The binder covered a largely helical surface of the flagellar hook-basal body complex protein FliE from Desulfurobacteriaceae. Two stretches of the target chain formed this site, mixing leucines and phenylalanines with polar and charged side chains. The 64-residue minibinder laid two helices against it.

Target sequence: MKVEFNSSFNLLPLSREKKQESSGFEELLTNFIASVNADQLKAREVEKALSRGEVKNLEEAVLTIEKADLSLRLLVELRNKALESYQEIMRMQV

Starting binder sequence: SITPEEGRQSAERLRRRAREVSELVNKVLPLFDPEQQELIQALAGGLKEYMQGPIDLLEAIAAQ

This is the structural model for those sequences.
Amino acid sequence: MKVEFNSSFNLLPLSREKKQESSGFEELLTNFIASVNADQLKAREVEKALSRGEVKNLEEAVLTIEKADLSLRLLVELRNKALESYQEIMRMQV
Amino acid sequence: SITPEEGRQSAERLRRRAREVSELVNKVLPLFDPEQQELIQALAGGLKEYMQGPIDLLEAIAAQ
């Protein structure tokens, strides 16, 4: 699965208090998305090798798959927390 | 406008979300290599800093 959060997450840096951090945060986010995609691709290759009985180290294979799931979950959770925080602030505007 | 009680409840929700970010990061961080760890910590820190301003404001409202 390819992960793209660009438009949703970019709303966070455009908020009133995060404007000066937007370029640095956007780069960090872009790099993390790339890392998550790389983890996902590696996990897919490991899953294929498992289905063919071609895995040399089962523990390493399991860790690779678990890392990919955790990195994606972390990205989704960070995106959700950012969106919920933004919405909370917007809902409470005076 | 919001009431002090609404401000308190909203601040509690944002504090809970910030705590959940920290708990997840602390649990999973050792599984990542050092370059990913630094990136994850910077992202989590930025998100928590983003939440802190609104939390402070809502708590000030709650104290009225």
């Amino acid at each position: 699965m390819k992960v793209e959060f660009n438009s949703s997450f970019n709303l966070l840096p455009l908020s009133r208090e995060k404007k000066q951090e937007s370029s640095g945060f956007e780069e960090l986010l872009t790099n993390f998305i790339a890392s998550v995609n790389a983890d996902q691709l590696k996990a897919r290759e490991v899953e294929k090798a498992l289905s063919r009985g071609e895995v040399k180290n089962l523990e390493e294979a399991v860790l690779t798959i678990e890392k990919a799931d955790l990195s994606l979950r972390l990205l989704v959770e960070l995106r959700n927390k950012a969106l919920e925080s933004y919405q909370e602030i917007m809902r409470m505007q005076v | 406008s919001i009431t002090p009680e609404e401000g308190r409840q909203s601040a509690e929700r944002l504090r809970r979300r910030a705590r959940e970010v920290s708990e997840l990061v602390n649990k999973v961080l050792p599984l990542f290599d050092p370059e990913q760890q630094e990136l994850i910590q910077a992202l989590a820190g930025g998100l928590k800093e983003y939440m802190q301003g609104p939390i402070d404001l809502l708590e000030a409202i709650a104290a009225q």

The effect of each swap was inferred from modelling, so structures and outcomes alike were computed, not measured. Each design was built on, and compared with, the best one so far, called the reference. Residues belong to the binder unless marked as the target's.

## Design 1: S10T, L31K, L47E

Together, S10T, L31K and L47E were expected to weaken the complex. In helix 1, S10 had hydrogen-bonded to target E88, and L31 had grazed target K67 and L70. In helix 2, L47 had rested against target L78, K81 and A82. Burying a charge there may have been costly, but no reliable pose emerged, and no single swap could be blamed.

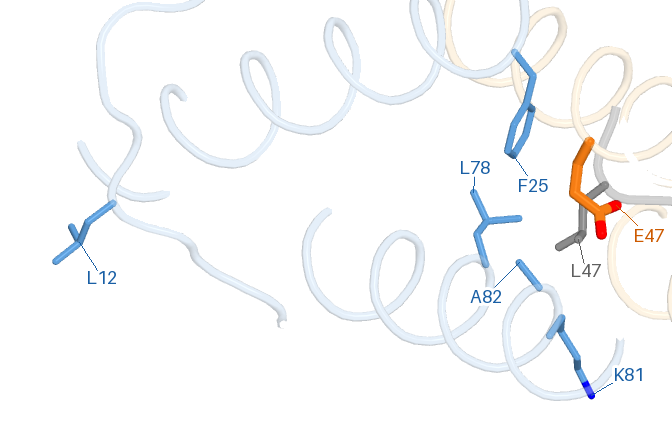
L47E beside target F25, L78, K81 and A82, with the old side chain gray, the new one orange and target residues blue. Throughout, dashed lines are the polar contacts of just the one model drawn; the text goes by what most predictions agree on, which may be fewer bonds.

## Design 2: L43W

Against the target, the L43W variant performed worse than the reference in the prediction. L43, in helix 2, had nestled among target F25, L29, F32 and L78. Tryptophan is also hydrophobic but was perhaps too bulky for this cluster, although its placement remained uncertain.

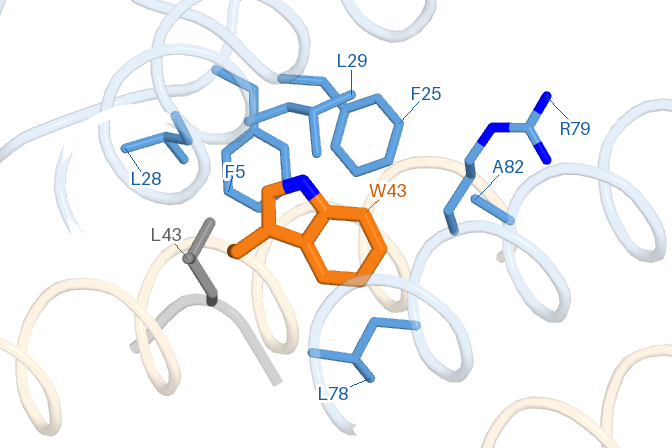
L43W with target F25, L28, L29 and L78.

## Design 3: S10E

Predicted binding by the S10E variant trailed that of the reference. The swap replaced the hydroxyl that had bonded to target E88 with a negative charge. Repulsion between the glutamates was plausible, but there was no dependable structure to confirm it.

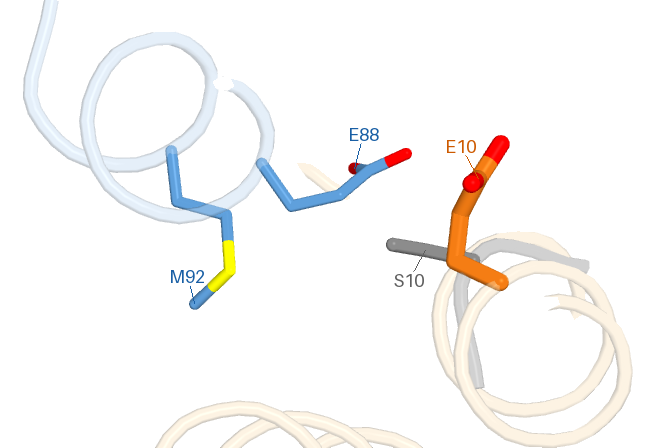
S10E with target E88 and M92.

## Design 4: R13L, F32D, M51N

Per the model, R13L, F32D and M51N together probably impaired recognition of the target. R13 in helix 1 had formed a salt bridge with target E88, loop residue F32 had lain against target K67 and S71, and M51 in helix 2 had met target K81. Losing either the charge pair or the nonpolar packing could have mattered, but the variant could not be placed reliably.

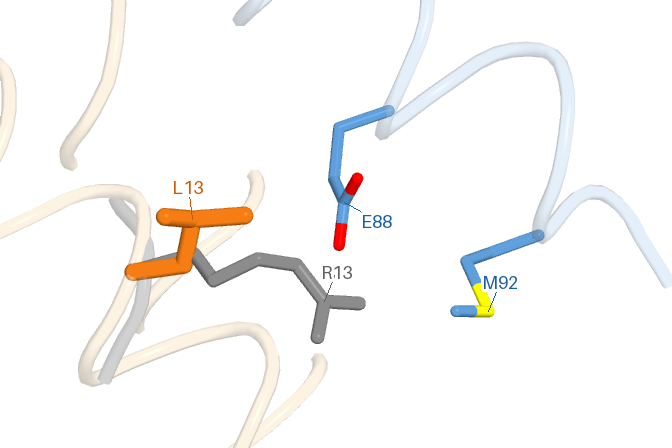
R13L, laid onto the earlier design's pose, with target E88 and M92.

## Design 5: G46S

G46S, compared with the reference, was predicted to enhance affinity greatly. Glycine in helix 2 had only brushed target F25, whereas serine packed against it. Elsewhere, V28 gained contact with target L74 and F32 with target L70 and L74, while R17 lost its packing on target K81. Serine probably filled a small gap and may have steadied the helix. This design became the reference.

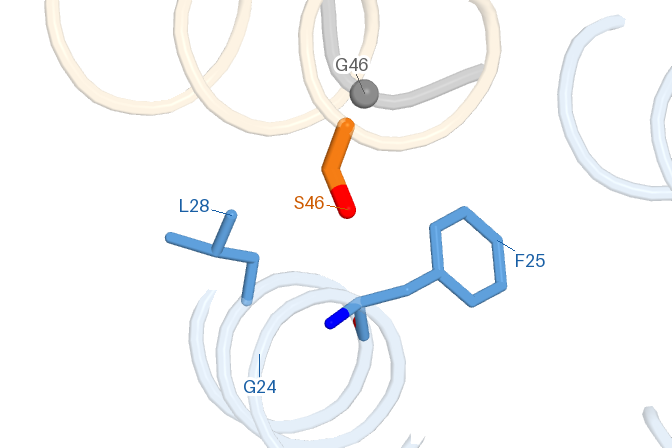
G46S with target G24, F25 and L28.

## Design 6: V21L

V21L was expected to weaken the complex severely. V21, in helix 1, had sat against target K81. Leucine reaches farther and may have crowded a close fit, though the model offered no trustworthy pose. Even a conservative swap can be costly.

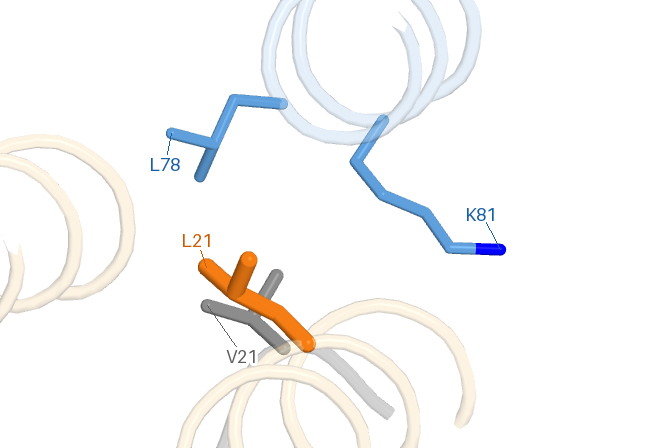
V21L with target L78 and K81.

## Design 7: P54G

In the model, the P54G variant performed far better against the target than the reference. Proline in helix 2 had pressed on target I89, which glycine hardly reached, so local contact did not explain the gain. However, R17 regained target K81, hydrogen-bonded to target S85 and formed a salt bridge with target E88. Proline distorts helices, and removing it may have let the binder settle better. The new reference carried G46S and P54G.

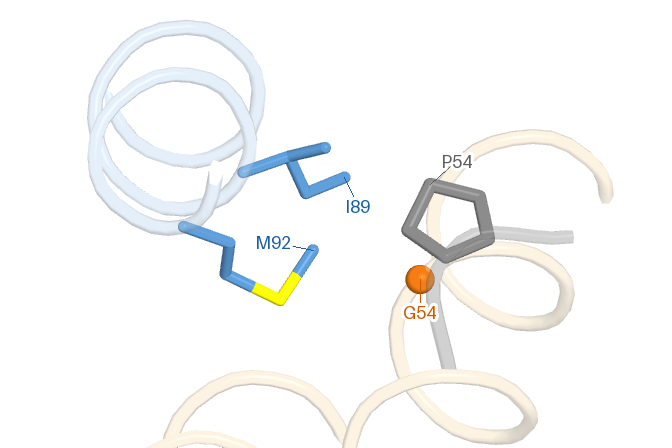
P54G with target I89 and M92.

## Design 8: L47T

Modelled binding by the L47T variant fell far behind that of the reference. Leucine had contacted target F25 and A82, but threonine kept only the latter, although M51 picked up target K81. Short, polar and branched near the backbone, threonine probably suited neither this hydrophobic patch nor the helix.

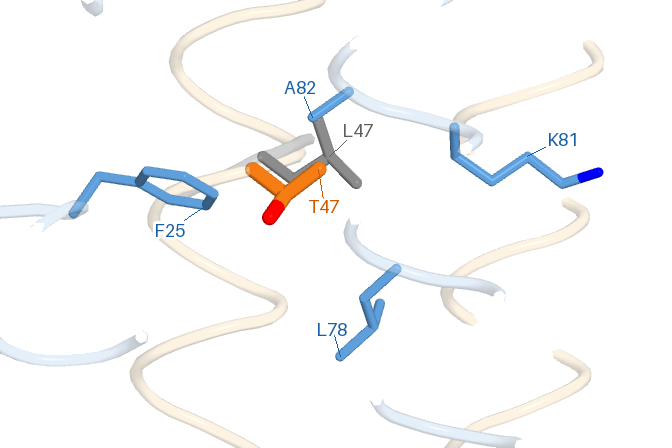
L47T with target F25, L78, K81 and A82.

## Design 9: R17I

According to the model, R17I probably left recognition intact. Isoleucine at this helix 1 position still lay against target K81 and E84, but gave up salt bridges to target E84 and E88 and the hydrogen bond to target S85. Packing may therefore have mattered more than charge here, which also cautioned against crediting those polar bonds for the gain from P54G. The reference kept R17.

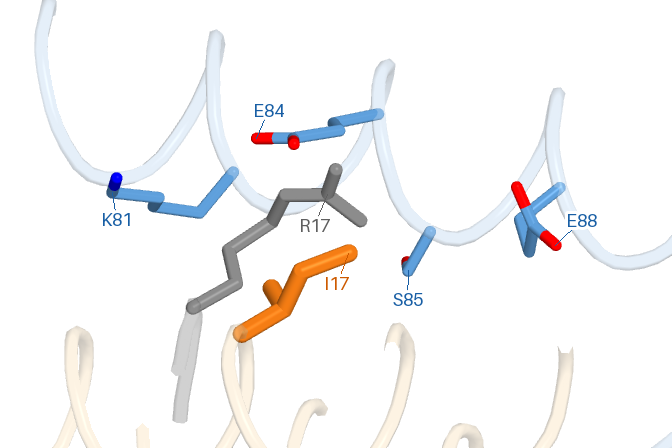
R17I with target K81, E84, S85 and E88.

## Design 10: E20K, F32M, Y50Q

Relative to the reference, E20K, F32M and Y50Q were jointly predicted to reduce affinity sharply. Reversing the charge of E20 in helix 1 removed its salt bridge to target K81, and M32 lost the phenylalanine's contact with target L74. Y50 in helix 2 had covered target S85, Y86 and I89, whereas glutamine merely skimmed target F25 and I89. Any of these losses could have contributed.

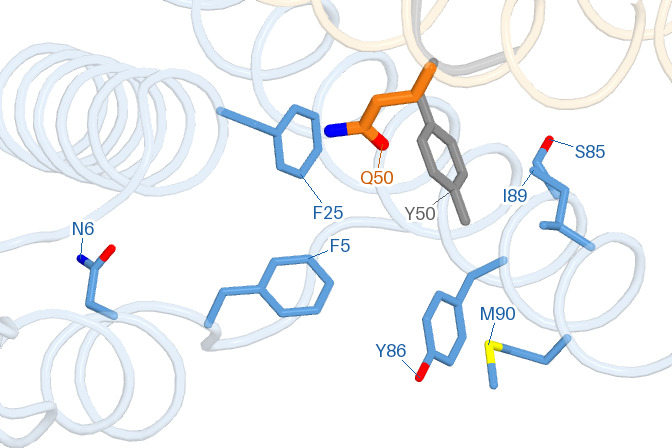
Y50Q with target F25, S85, Y86 and I89.

## Design 11: E20D

E20D was expected to leave the strength of the complex about unchanged. Aspartate kept the negative charge but, being shorter, scarcely reached target K81. The salt bridge thus seemed dispensable, although the swap was not carried forward.

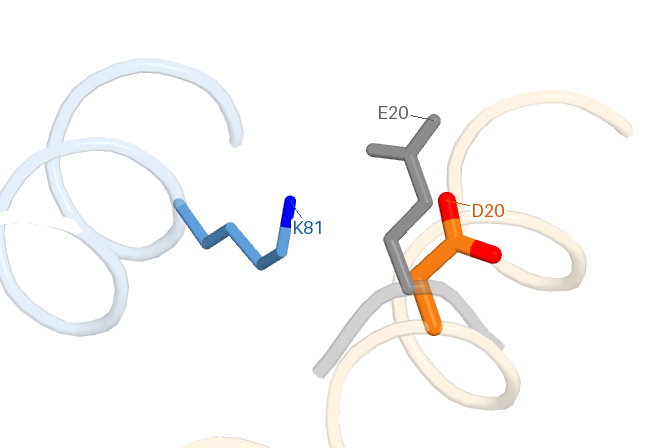
E20D with target K81.

## Design 12: F32I, L39F, L47M

The variant combining F32I, L39F and L47M performed far worse than the reference in the prediction. F32 had contacted target K67, S71 and L74; L39 in helix 2, target L28, N31 and F32; and L47, target F25 and A82. All the replacements were hydrophobic, suggesting a problem of shape, but an uncertain pose left the cause open.

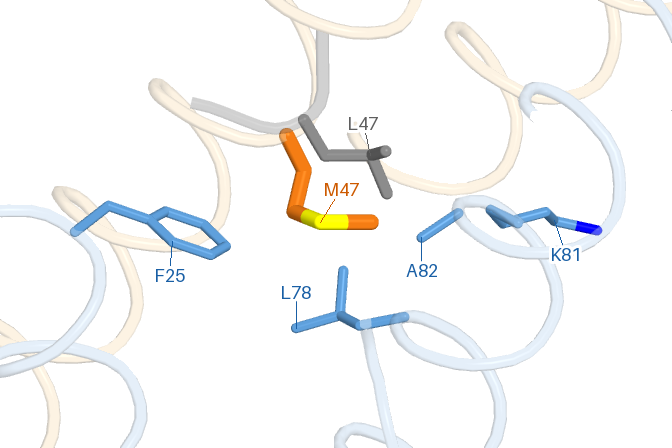
L47M with target F25, L78, K81 and A82.

## Design 13: L47M

With L47M alone, computed binding resembled that of the reference. Methionine kept target A82 and traded target F25 for target L78 and K81, while L43 lost target L78 and S46 lost target F25. A long, flexible nonpolar chain apparently served where threonine had not. This pointed to F32I, L39F or the combination as the trouble in design 12. The reference kept leucine.

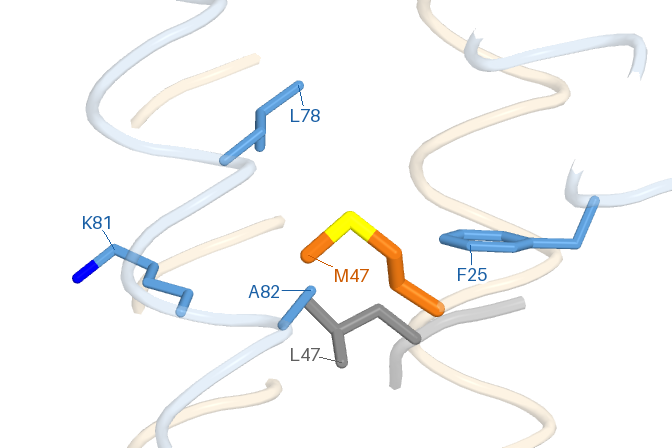
L47M with target F25, L78, K81 and A82.

## Design 14: I2V

Per the model, I2V probably preserved recognition. In the N-terminal loop, valine leaned on target M92 just as isoleucine had, so the extra carbon seemed unnecessary. The reference stayed as it was.

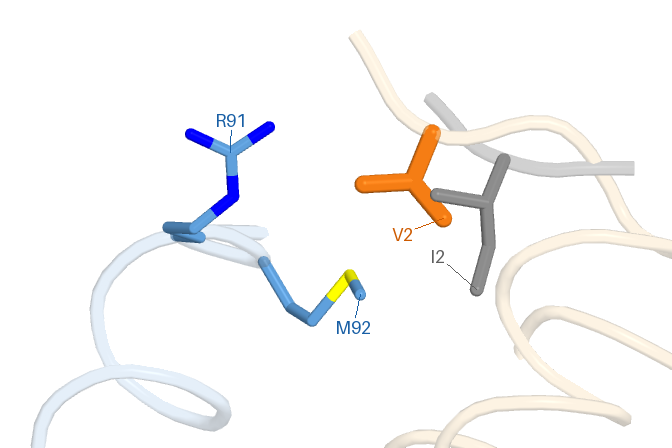
I2V with target R91 and M92.

## Design 15: S1M, F32S, L47M

S1M, F32S and L47M together were predicted to lower affinity far below that of the reference. The terminal residue lost its backbone hydrogen bond to target V94, and M47 sat much as in design 13. S32 only grazed target K67, abandoning the ring's contacts with target S71 and L74. Since L47M alone had been tolerated, the missing ring was a likely cause, though S1M could not be excluded.

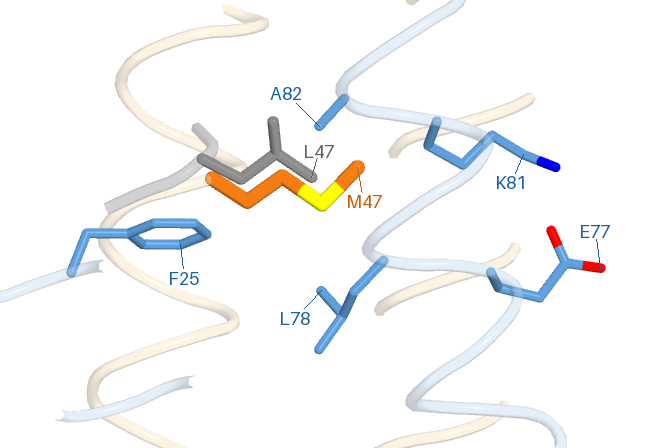
L47M with target F25, E77, L78, K81 and A82.

## Design 16: L14Y

L14Y was expected to make little difference to the strength of the complex. Tyrosine in helix 1 retained target S85 and I89, reached target E88 and hydrogen-bonded to the backbone of target S85. Meanwhile R13, L39 and Y50 lost packing on target E88, L28 and I89, respectively, perhaps cancelling the gains. The swap was not kept.

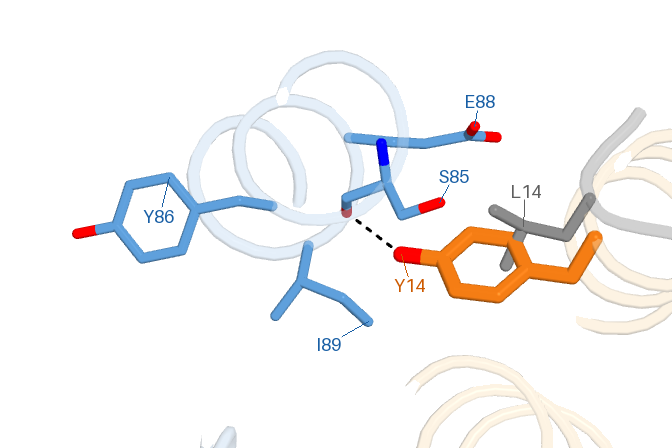
L14Y with target S85, Y86, E88 and I89.

## Design 17: L31F, M51I, L58A

Against the target, the variant with L31F, M51I and L58A was predicted to outperform the reference. F31 still rested on target L70, and A58 in helix 2 on target M92, while I51 drew back from target S85 and L14 lost target I89. These contacts did not explain the improvement, and no swap could be credited alone. All three were kept.

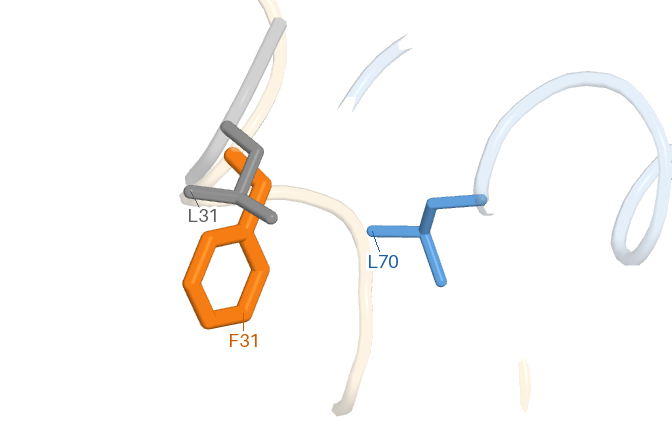
L31F with target L70.

## The overall best

Design 17 ranked best, far above the start in the predictions, and carried L31F, G46S, M51I, P54G and L58A.

Final binder sequence: SITPEEGRQSAERLRRRAREVSELVNKVLPFFDPEQQELIQALAGSLKEYIQGGIDLAEAIAAQ

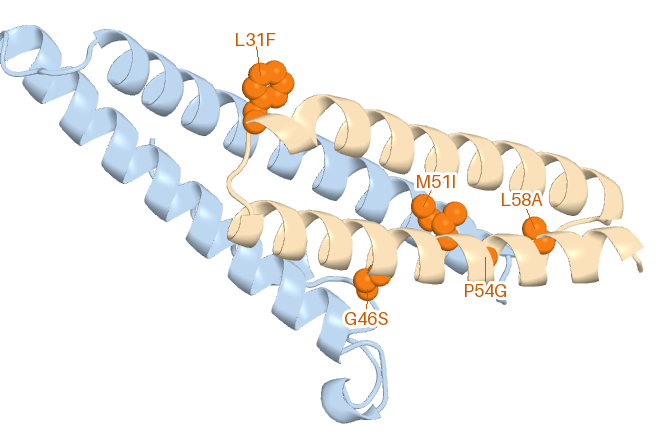
The final complex, with the target pale blue, the binder pale orange and side chains that differ from the start as orange spheres.

## What this target wants

The predictions favored a closely fitted hydrophobic core. L39, I40 and L43 covered the patch around target F25, L28 and F32, while L24, V28, F31 and F32 covered target L70 and L74. Y50 lay across target S85, Y86 and I89. Single swaps supported serine over glycine at binder position 46, glycine over proline at 54, compact valine at 21, and leucine or methionine at 47.

Around this core, Q36 hydrogen-bonded to target S35, D39 and K67, and S10 and R13 paired with target E88. Binder positions 2, 14, 17 and 20 tolerated valine, tyrosine, isoleucine and aspartate, respectively.

The predictions disfavored extra bulk at 21 or 43, a negative charge at 10, and a short polar residue at 47. They also leaned toward keeping aromatic rings at 32 and 50, although those were only ever replaced alongside other swaps.